# Side-chain replacements in a minibinder against FabZ

Target, the 3-hydroxyacyl-[acyl-carrier-protein] dehydratase FabZ of *Aromatoleum aromaticum*: MDINEILQYLPHRYPFLLVDRVLEIEEGKRILALKNVTMNEPFFPGHFPHHPVMPGVLIVEAMAQAAALLSFKSMGVKPDENSVVYFAGIDNVRFKRPVVPGDQLLFDVVITQSKRNIYKYKGVARVDGELATEAELTCALKTLS

Starting binder, 63 residues: MSEIFRQIFESIENSKRPPQYLGLYPGIAAKFGSKEEKERFAELIRKYVPPELAEEFLKILYQ

The predicted pose of the binder on its target:
């Protein structure tokens, strides 16, 4: 999936659309997505003026966006006025190394459990094959009346 | 309040579909948000999210 296709699935826009490309997707199973981390990211001036480091909360947000893409593609559903995908839980978050300008984040997200409209994921983010972040995610789909 | 969350809240208010935009944030705010940030997010949930879904988001936020 290129960015133009991603824009059809995620409602997020600049500066909080945090997935640039989907490299691989196995519907109902896994997604591999990427974000290029550049010096021009809007969060670097405040984090930190002399030492640019991507905030851990935004690494987890990007991972959640990748998981949401996997959910929409797996269910054959796009976000619309009649449905919401939401994250009910984030657990076992570990940050193993800083993420800095020049890094390419690879998000590898695997469905570990699905029951009705609830999905659980195991997600890892890597830079140059090195583990940067890991988390467990729970999402749900709600159809609005 | 952190500048990151301030920008997130502004993005929510400017979005075309606030409930769908909000959906990725209750778990993140529950995990990483300060008391002030959670209260601000709760205000946005009450303002933009239909009541039945808003109760569910608030439950996640304050778990």
């Amino acid at each position: 999936m290129d960015i133009n296709e991603i824009l059809q699935y995620l409602p997020h826009r600049y500066p909080f659309l945090l997935v640039d490309r989907v490299l691989e997707i196995e519907e109902g199973k896994r997604i591999l997505a990427l974000k290029n981390v550049t010096m021009n990211e809007p969060f670097f001036p405040g984090h930190f003026p002399h030492h640019p480091v991507m905030p851990g909360v935004l690494i987890v947000e990007a991972m959640a966006q990748a998981a949401a893409l996997l959910s929409f593609k797996s269910m054959g559903v796009k976000p619309d006025e009649n449905s919401v995908v939401y994250f009910a839980g984030i657990d076992n978050v570990r940050f193993k190394r800083p993420v800095v300008p020049g890094d390419q984040l690879l998000f590898d997200v695997v469905i570990t459990q699905s029951k009705r409209n609830i999905y659980k994921y195991k997600g890892v983010a890597r830079v140059d094959g090195e583990l940067a972040t890991e988390a467990e995610l729970t999402c749900a789909l709600k159809t609005l009346s | 309040m952190s500048e990151i969350f301030r920008q997130i809240f502004e993005s929510i208010e400017n979005s075309k579909r606030p409930p769908q935009y909000l959906g990725l944030y209750p778990g993140i705010a529950a995990k990483f948000g300060s008391k002030e940030e959670k209260e601000r997010f709760a205000e946005l949930i009450r303002k933009y999210v239909p009541p039945e879904l808003a109760e569910e988001f608030l439950k996640i936020l304050y778990q």

The site spans a target strand around Tyr86 and Phe87, a helix bearing Val57 and Glu61, and a loop running from Pro11 to Phe16. The binder's second helix lies across all three, with its first helix beside the loop and its fourth against the strand. All structures here are modelled, and every effect comes from comparing predicted interfaces, without any measurement. Below, residues belong to the binder unless marked as the target's.

## Gly23Asn, Ile60Lys, Gln63Asn

Asparagine in place of Gly23, lysine in place of Ile60 and asparagine in place of Gln63 come out far behind the starting design in the prediction. No reliable binding arrangement emerges. Originally, Gly23 makes a backbone hydrogen bond with target Phe87, Ile60 rests on target Tyr86 and Ala88, and Gln63 grazes that alanine. Crowding at the glycine or charge at the isoleucine could be responsible.

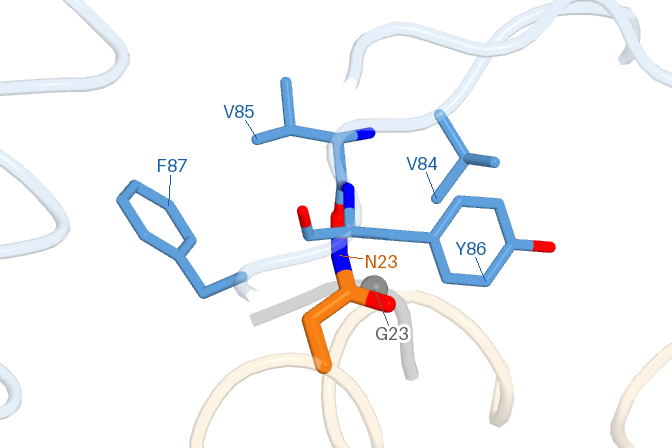
Gly23Asn beside target Val84 to Phe87, with the old side chain gray, the new one orange and target residues blue. Only one of the repeated predictions is pictured each time, with dashes for its possible hydrogen bonds; the text follows the consensus of the predictions, so the two can differ.

## Tyr21Arg, Lys31Glu, Glu56Asp

Arginine in place of Tyr21, glutamate in place of Lys31 and aspartate in place of Glu56 give a large predicted loss. The binder's placement becomes uncertain. Tyr21 had covered target Pro11 and His12, Lys31 had brushed target Ile90 and Val93, and Glu56 had hydrogen-bonded to target Tyr86. Arginine may suit its patch poorly, and aspartate may fall short of the tyrosine.

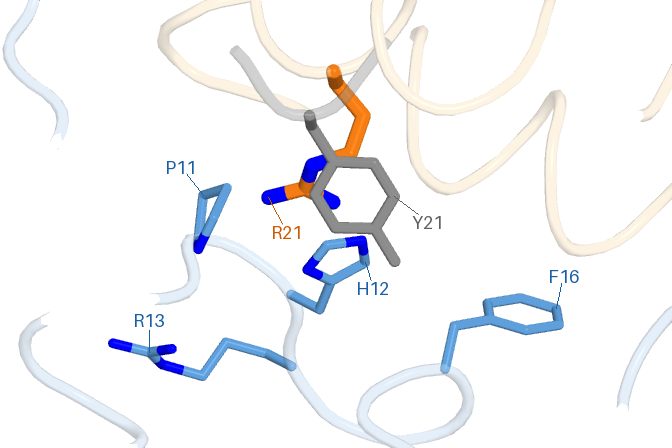
Tyr21Arg near target Pro11, His12, Arg13 and Phe16.

## Leu24Arg, Gly27Val, Leu53Glu

With arginine in place of Leu24, valine in place of Gly27 and glutamate in place of Leu53, the design underperforms in silico. Arg24 keeps target His12 and Phe87 but loses Gln65. Val27 trades a backbone hydrogen bond with target Phe87 for packing. Glu53 leaves target Val84 and Tyr86 and bonds to Ser145. Putting charges at two greasy positions plausibly costs more than the new contacts return.

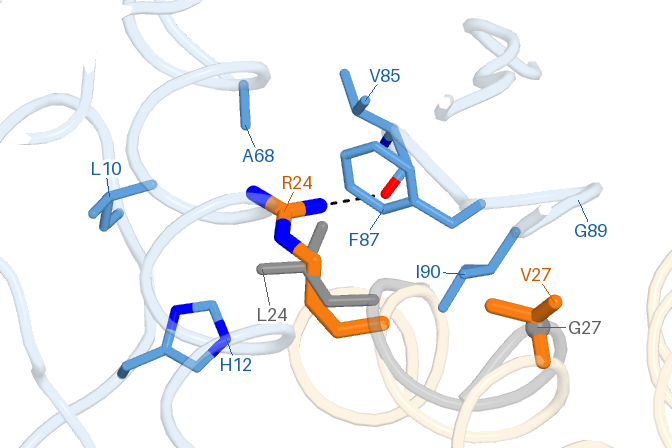
Leu24Arg and Gly27Val among target His12, Val85, Phe87 and Ile90.

## Gly27Ala

Alanine in place of Gly27 is predicted to improve binding, and this design becomes the running best. Packing against target Phe87, Gly89 and Ile90 replaces the backbone hydrogen bond, while Tyr25 gains a hydrogen bond to target Glu61. The methyl group probably fills a small gap, and alanine also favors helix formation.

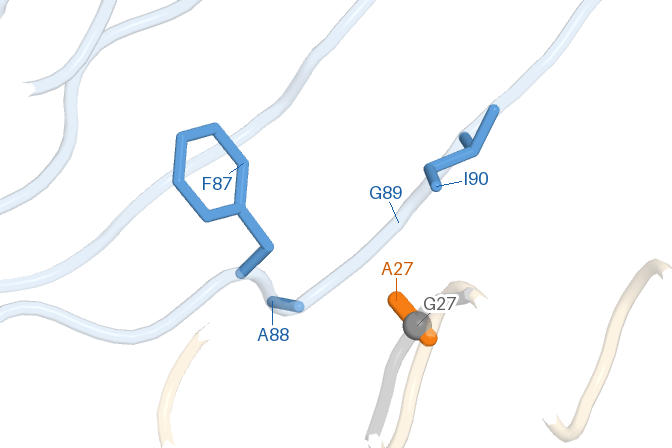
Gly27Ala against target Phe87, Ala88, Gly89 and Ile90.

## Leu24Ser, Phe32Arg, Ile60Val

Serine in place of Leu24, arginine in place of Phe32 and valine in place of Ile60 are together expected to hurt. Ser24 bonds to target Glu61 but gives up His12, Ala64 and Gln65. Arg32 abandons target Val57, Val60 and Val93, while Val60 of the binder keeps its partners. The new polar bonds apparently cannot repay the lost hydrophobic burial.

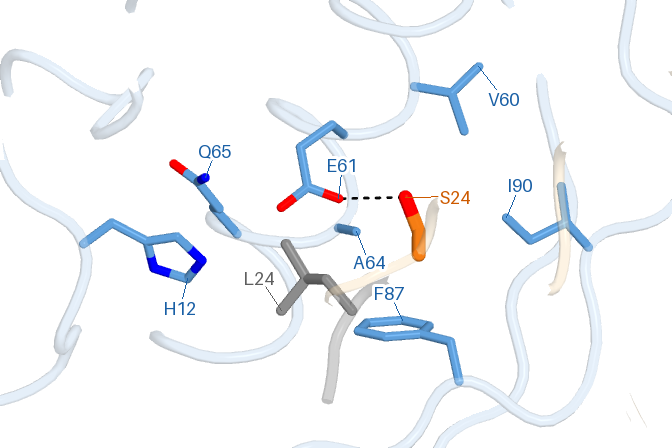
Leu24Ser near target His12, Glu61, Ala64, Gln65 and Phe87.

## Phe5Asp, Tyr21Trp

Aspartate in place of Phe5 and tryptophan in place of Tyr21 underperform badly in silico. The complex has no dependable geometry. Phe5 had only skimmed target Val57, so a charge there might instead disturb the binder's fold. Alternatively, tryptophan may be too bulky for target Pro11 and His12.

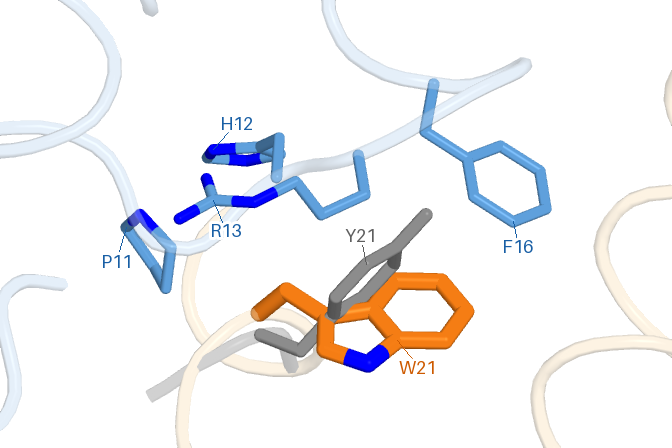
Tyr21Trp beside target Pro11, His12, Arg13 and Phe16.

## Tyr25Phe

Phenylalanine in place of Tyr25 is a predicted loss. The ring still lies against target Glu61 and now touches His12, but it cannot hydrogen-bond to the glutamate. Since only a hydroxyl is removed, that group seems valuable beside the carboxylate.

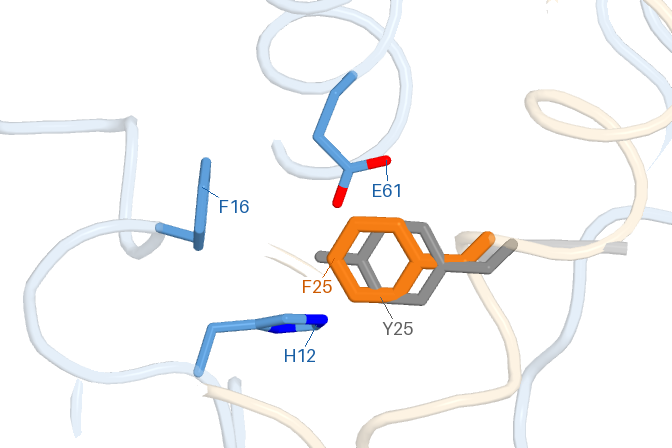
Tyr25Phe with target His12, Phe16 and Glu61.

## Ile8Tyr, Tyr25Thr, Lys31Phe

The prediction puts tyrosine in place of Ile8, threonine in place of Tyr25 and phenylalanine in place of Lys31 far behind. Tyr8 stays on target Phe16, and Phe31 adds target Ile90 to Val93. Thr25 has a hydroxyl but loses target Glu61 entirely, presumably for lack of reach. Gln20 also loses its hydrogen bonds to the backbone of target Asp80 and Ser83.

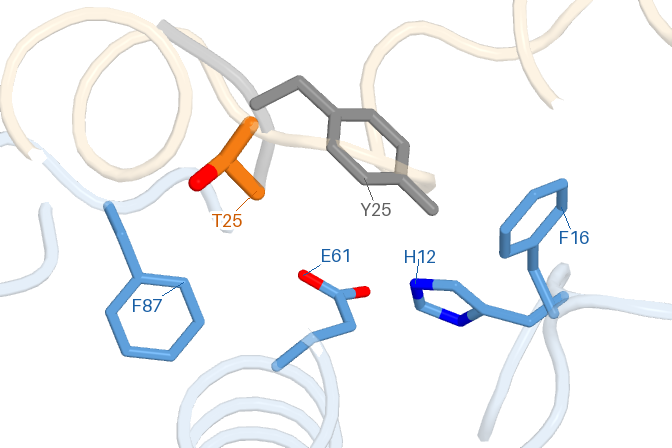
Tyr25Thr near target His12, Phe16, Glu61 and Phe87.

## Phe5Leu, Gln7Phe, Ile28Phe

Leucine in place of Phe5, with phenylalanine in place of both Gln7 and Ile28, is predicted to impair binding severely. Leu5 makes no lasting contact, and Phe7 moves from target Phe16 to Pro15, Pro42 and Phe43. Phe28 keeps target Ile90 but exchanges Glu61 for Val57 and Val60. The added bulk may shift the binder, since Gln20 again loses its bonds.

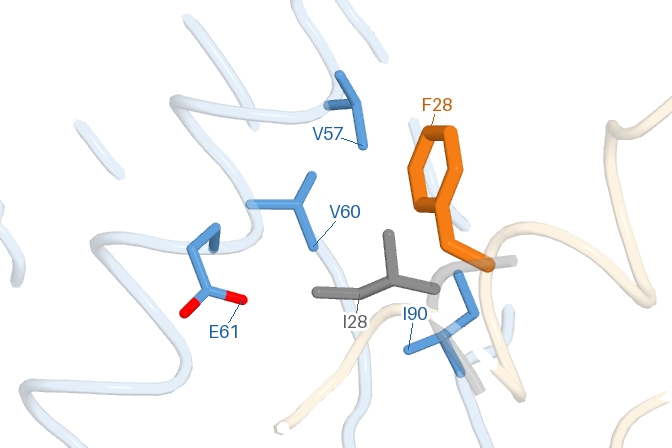
Ile28Phe among target Val57, Val60, Glu61 and Ile90.

## Phe32Thr, Phe57Ile

A large predicted loss follows from threonine in place of Phe32 and isoleucine in place of Phe57. The model cannot settle on a docking position. Phe32 had filled a patch formed by target Val57, Val60, Val93 and Phe95, and Phe57 had leaned on target Tyr86. Smaller, branched side chains probably cover these surfaces less well.

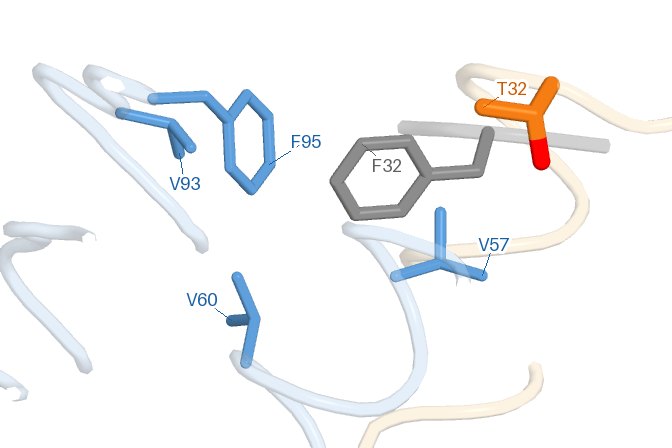
Phe32Thr facing target Val57, Val60, Val93 and Phe95.

## Ile8Val, Arg17Ala, Phe32Ile

Valine in place of Ile8, alanine in place of Arg17 and isoleucine in place of Phe32 are expected to hurt greatly. No trustworthy complex results. All three shrink side chains that touched the target, at Phe16, Asp80 and the Val57 patch respectively. Hydrophobicity alone may not suffice at position 32, though the other replacements cloud that reading.

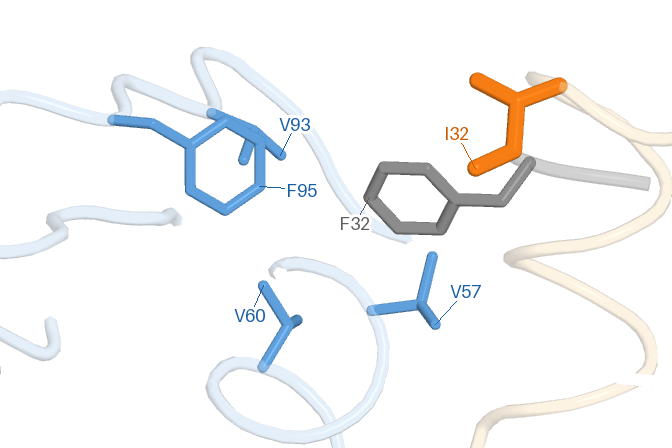
Phe32Ile facing target Val57, Val60, Val93 and Phe95.

## Glu56Gln, Phe57His

Glutamine in place of Glu56 and histidine in place of Phe57 fall far behind in the prediction. The binding mode is left unresolved. Both original residues lay against target Tyr86. Removing a charge and making a ring more polar could disturb that packing or the fourth helix itself.

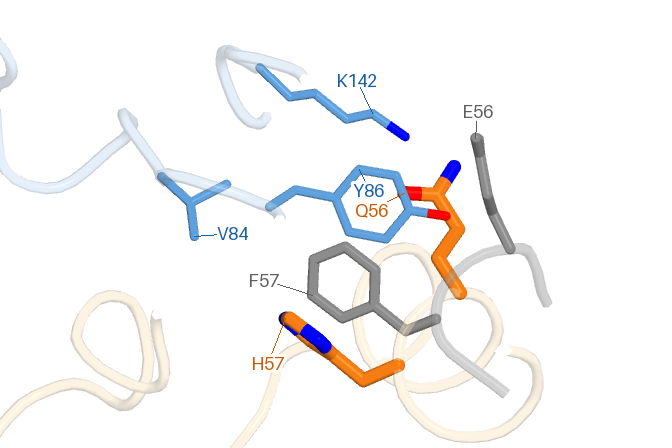
Glu56Gln and Phe57His near target Val84, Tyr86 and Lys142.

## Ser11Trp

Tryptophan in place of Ser11 underperforms in silico. Serine touched only target Phe16, whereas tryptophan also reaches Pro15, Pro42 and Phe43. However, Arg17 leaves target Asp80, Gln20 loses its bond to target Ser83, and Lys31 leaves target Val93. The large ring seems to gain local contact by unseating other parts of the interface.

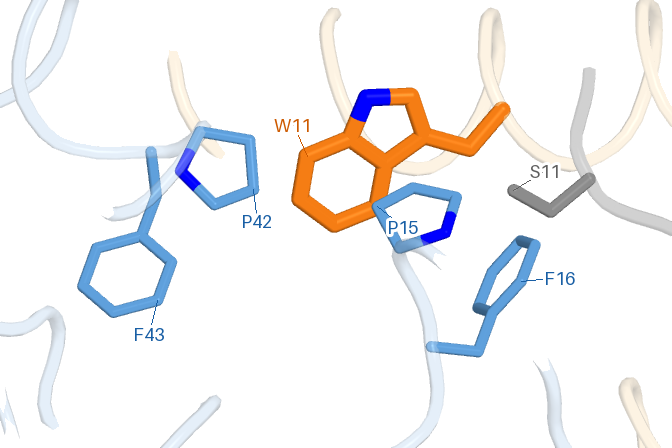
Ser11Trp against target Pro15, Phe16, Pro42 and Phe43.

## Gln7Met, Pro19Met

Methionine in place of both Gln7 and Pro19 comes out ahead in the prediction, and both are carried into the running best. Met7 keeps target Phe16 and adds Pro42. Met19 reaches target Leu144, where proline had only grazed Val84. Flexible nonpolar chains may fit these edges without displacing their neighbors, but the credit cannot be divided.

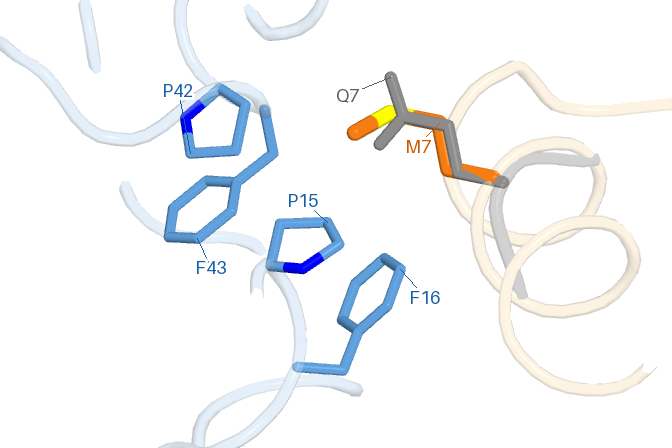
Gln7Met beside target Pro15, Phe16, Pro42 and Phe43.

## Tyr21Leu, Tyr25Phe, Ala27Gly

Leucine in place of Tyr21, phenylalanine in place of Tyr25 and glycine in place of Ala27 produce a large predicted loss. Leu21 retains target Pro11 and His12. Gly27 gives up side-chain packing and regains the backbone bond to target Phe87. Phe25 again lacks the bond to target Glu61, a likely contributor given its earlier result alone.

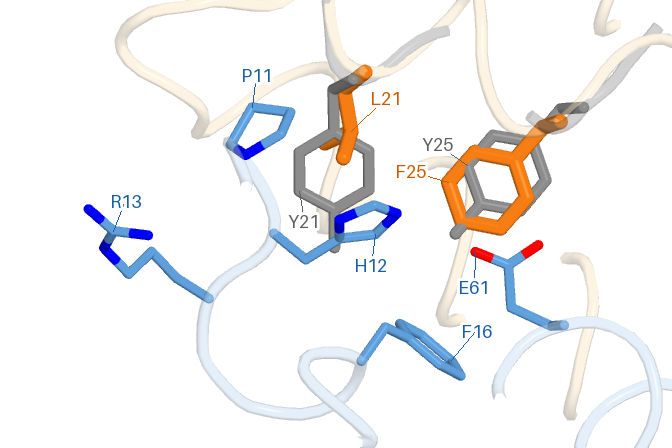
Tyr21Leu and Tyr25Phe near target Pro11, His12, Phe16 and Glu61.

## Ile28Val

Valine in place of Ile28 is predicted to impair binding. The shorter side chain keeps target Ile90 but no longer reaches Glu61. Isoleucine's extra carbon appears to help span the gap between the target's strand and helix.

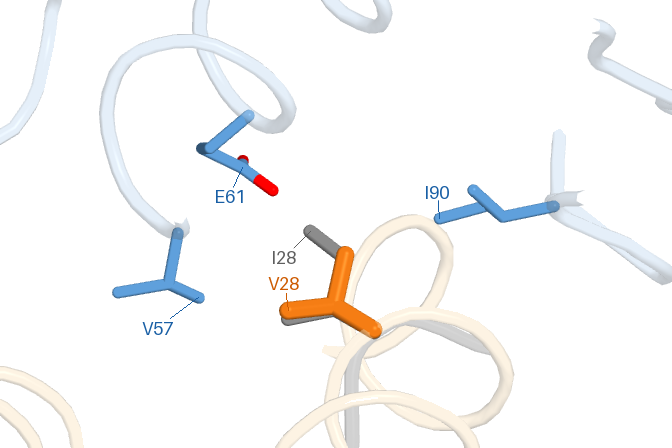
Ile28Val with target Val57, Glu61 and Ile90.

## Ile8Leu, Met19Trp, Ala27Val

With leucine in place of Ile8, tryptophan in place of Met19 and valine in place of Ala27, the design underperforms heavily in silico. Leu8 stays on target Phe16, Trp19 spreads onto target Asn82 to Val84, and Val27 adds target Ala88. Meanwhile Ile28 loses target Ile90, suggesting that extra bulk props the second helix away from the strand.

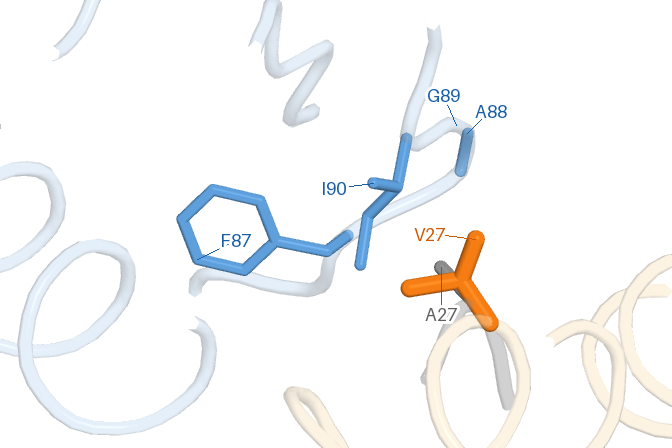
Ala27Val against target Phe87, Ala88, Gly89 and Ile90.

## Tyr21Leu, Pro26Leu, Ala27Gly

Leucine in place of both Tyr21 and Pro26, with glycine in place of Ala27, outperforms the running best in silico and succeeds it. Leu21 holds target Pro11 and His12, and Gly27 recovers its backbone bond to target Phe87. Leu26 packs on target Tyr86, which proline did not steadily reach, and may also regularize the helix. The earlier design with Leu21 and Gly27 differed only in having Phe25 and Pro26, so Tyr25, Leu26 or both account for the contrast.

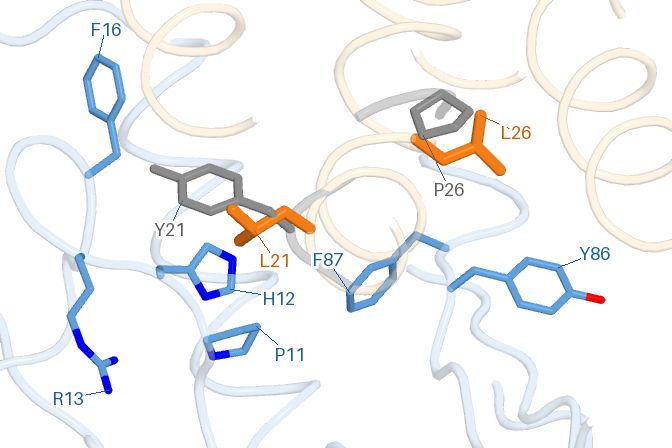
Tyr21Leu and Pro26Leu with target Pro11, His12, Tyr86 and Phe87.

## Met19Leu, Leu21Met

Leucine in place of Met19 and methionine in place of Leu21 leave the prediction essentially level, so the running best stands. Leu19 keeps target Val84 but loses Leu144, while Met21 covers the same target Pro11 and His12. Both positions seem to tolerate similar nonpolar chains, although opposing effects could cancel.

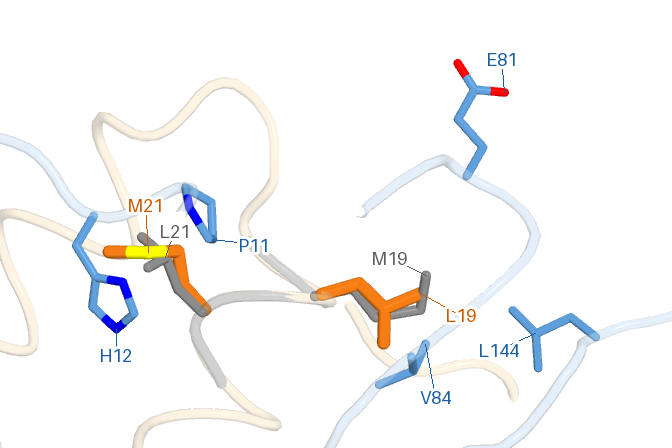
Met19Leu and Leu21Met near target Pro11, His12, Val84 and Leu144.

## The best design

The best design carries Met7, Met19, Leu21 and Leu26, with position 27 back at glycine. It comes out far ahead of the start in the prediction, and its interface is modelled with confidence.

Final sequence: MSEIFRMIFESIENSKRPMQLLGLYLGIAAKFGSKEEKERFAELIRKYVPPELAEEFLKILYQ

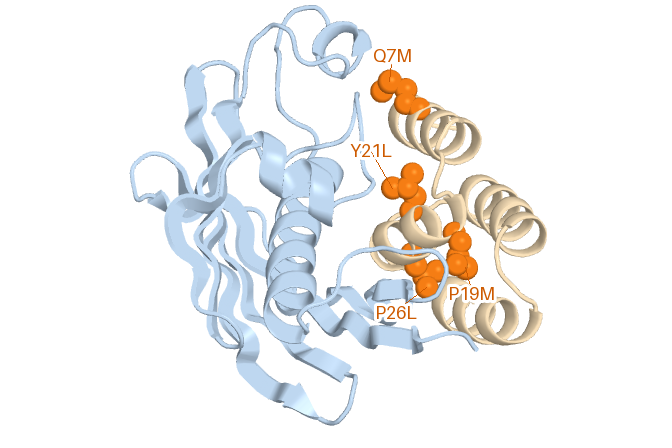
The whole final complex, with the target pale blue, the binder pale orange and side chains that differ from the start as orange spheres.

## What this target wants

The predictions favor a closely seated, largely nonpolar second helix. Along the target strand at Phe87, they favor glycine at 23 and glycine or alanine at 27. Leu24 lies between target His12 and Phe87, Ile28 spans target Glu61 and Ile90, and Phe32 covers the target's valine patch. Tyrosine is preferred over phenylalanine at 25, beside target Glu61, and Gln20 supplies a hydrogen bond to the target backbone at Asp80.

Around this core, the predictions favor medium-sized nonpolar chains: Met7 and Ile8 on target Phe16, and methionine or leucine at 19 and 21. Leu26, Glu56, Phe57 and Ile60 surround target Tyr86, with Leu53 nearby on target Val84 and Leu144.

They disfavor valine at 28 and tryptophan at 11. Less certainly, because these replacements came in groups, they disfavor charged or polar residues at 24, 32 and 53, smaller side chains at 32, valine at 27, and added aromatic bulk at 7, 19, 21 and 28. Extra contact is not expected to help when it dislodges the rest of the interface.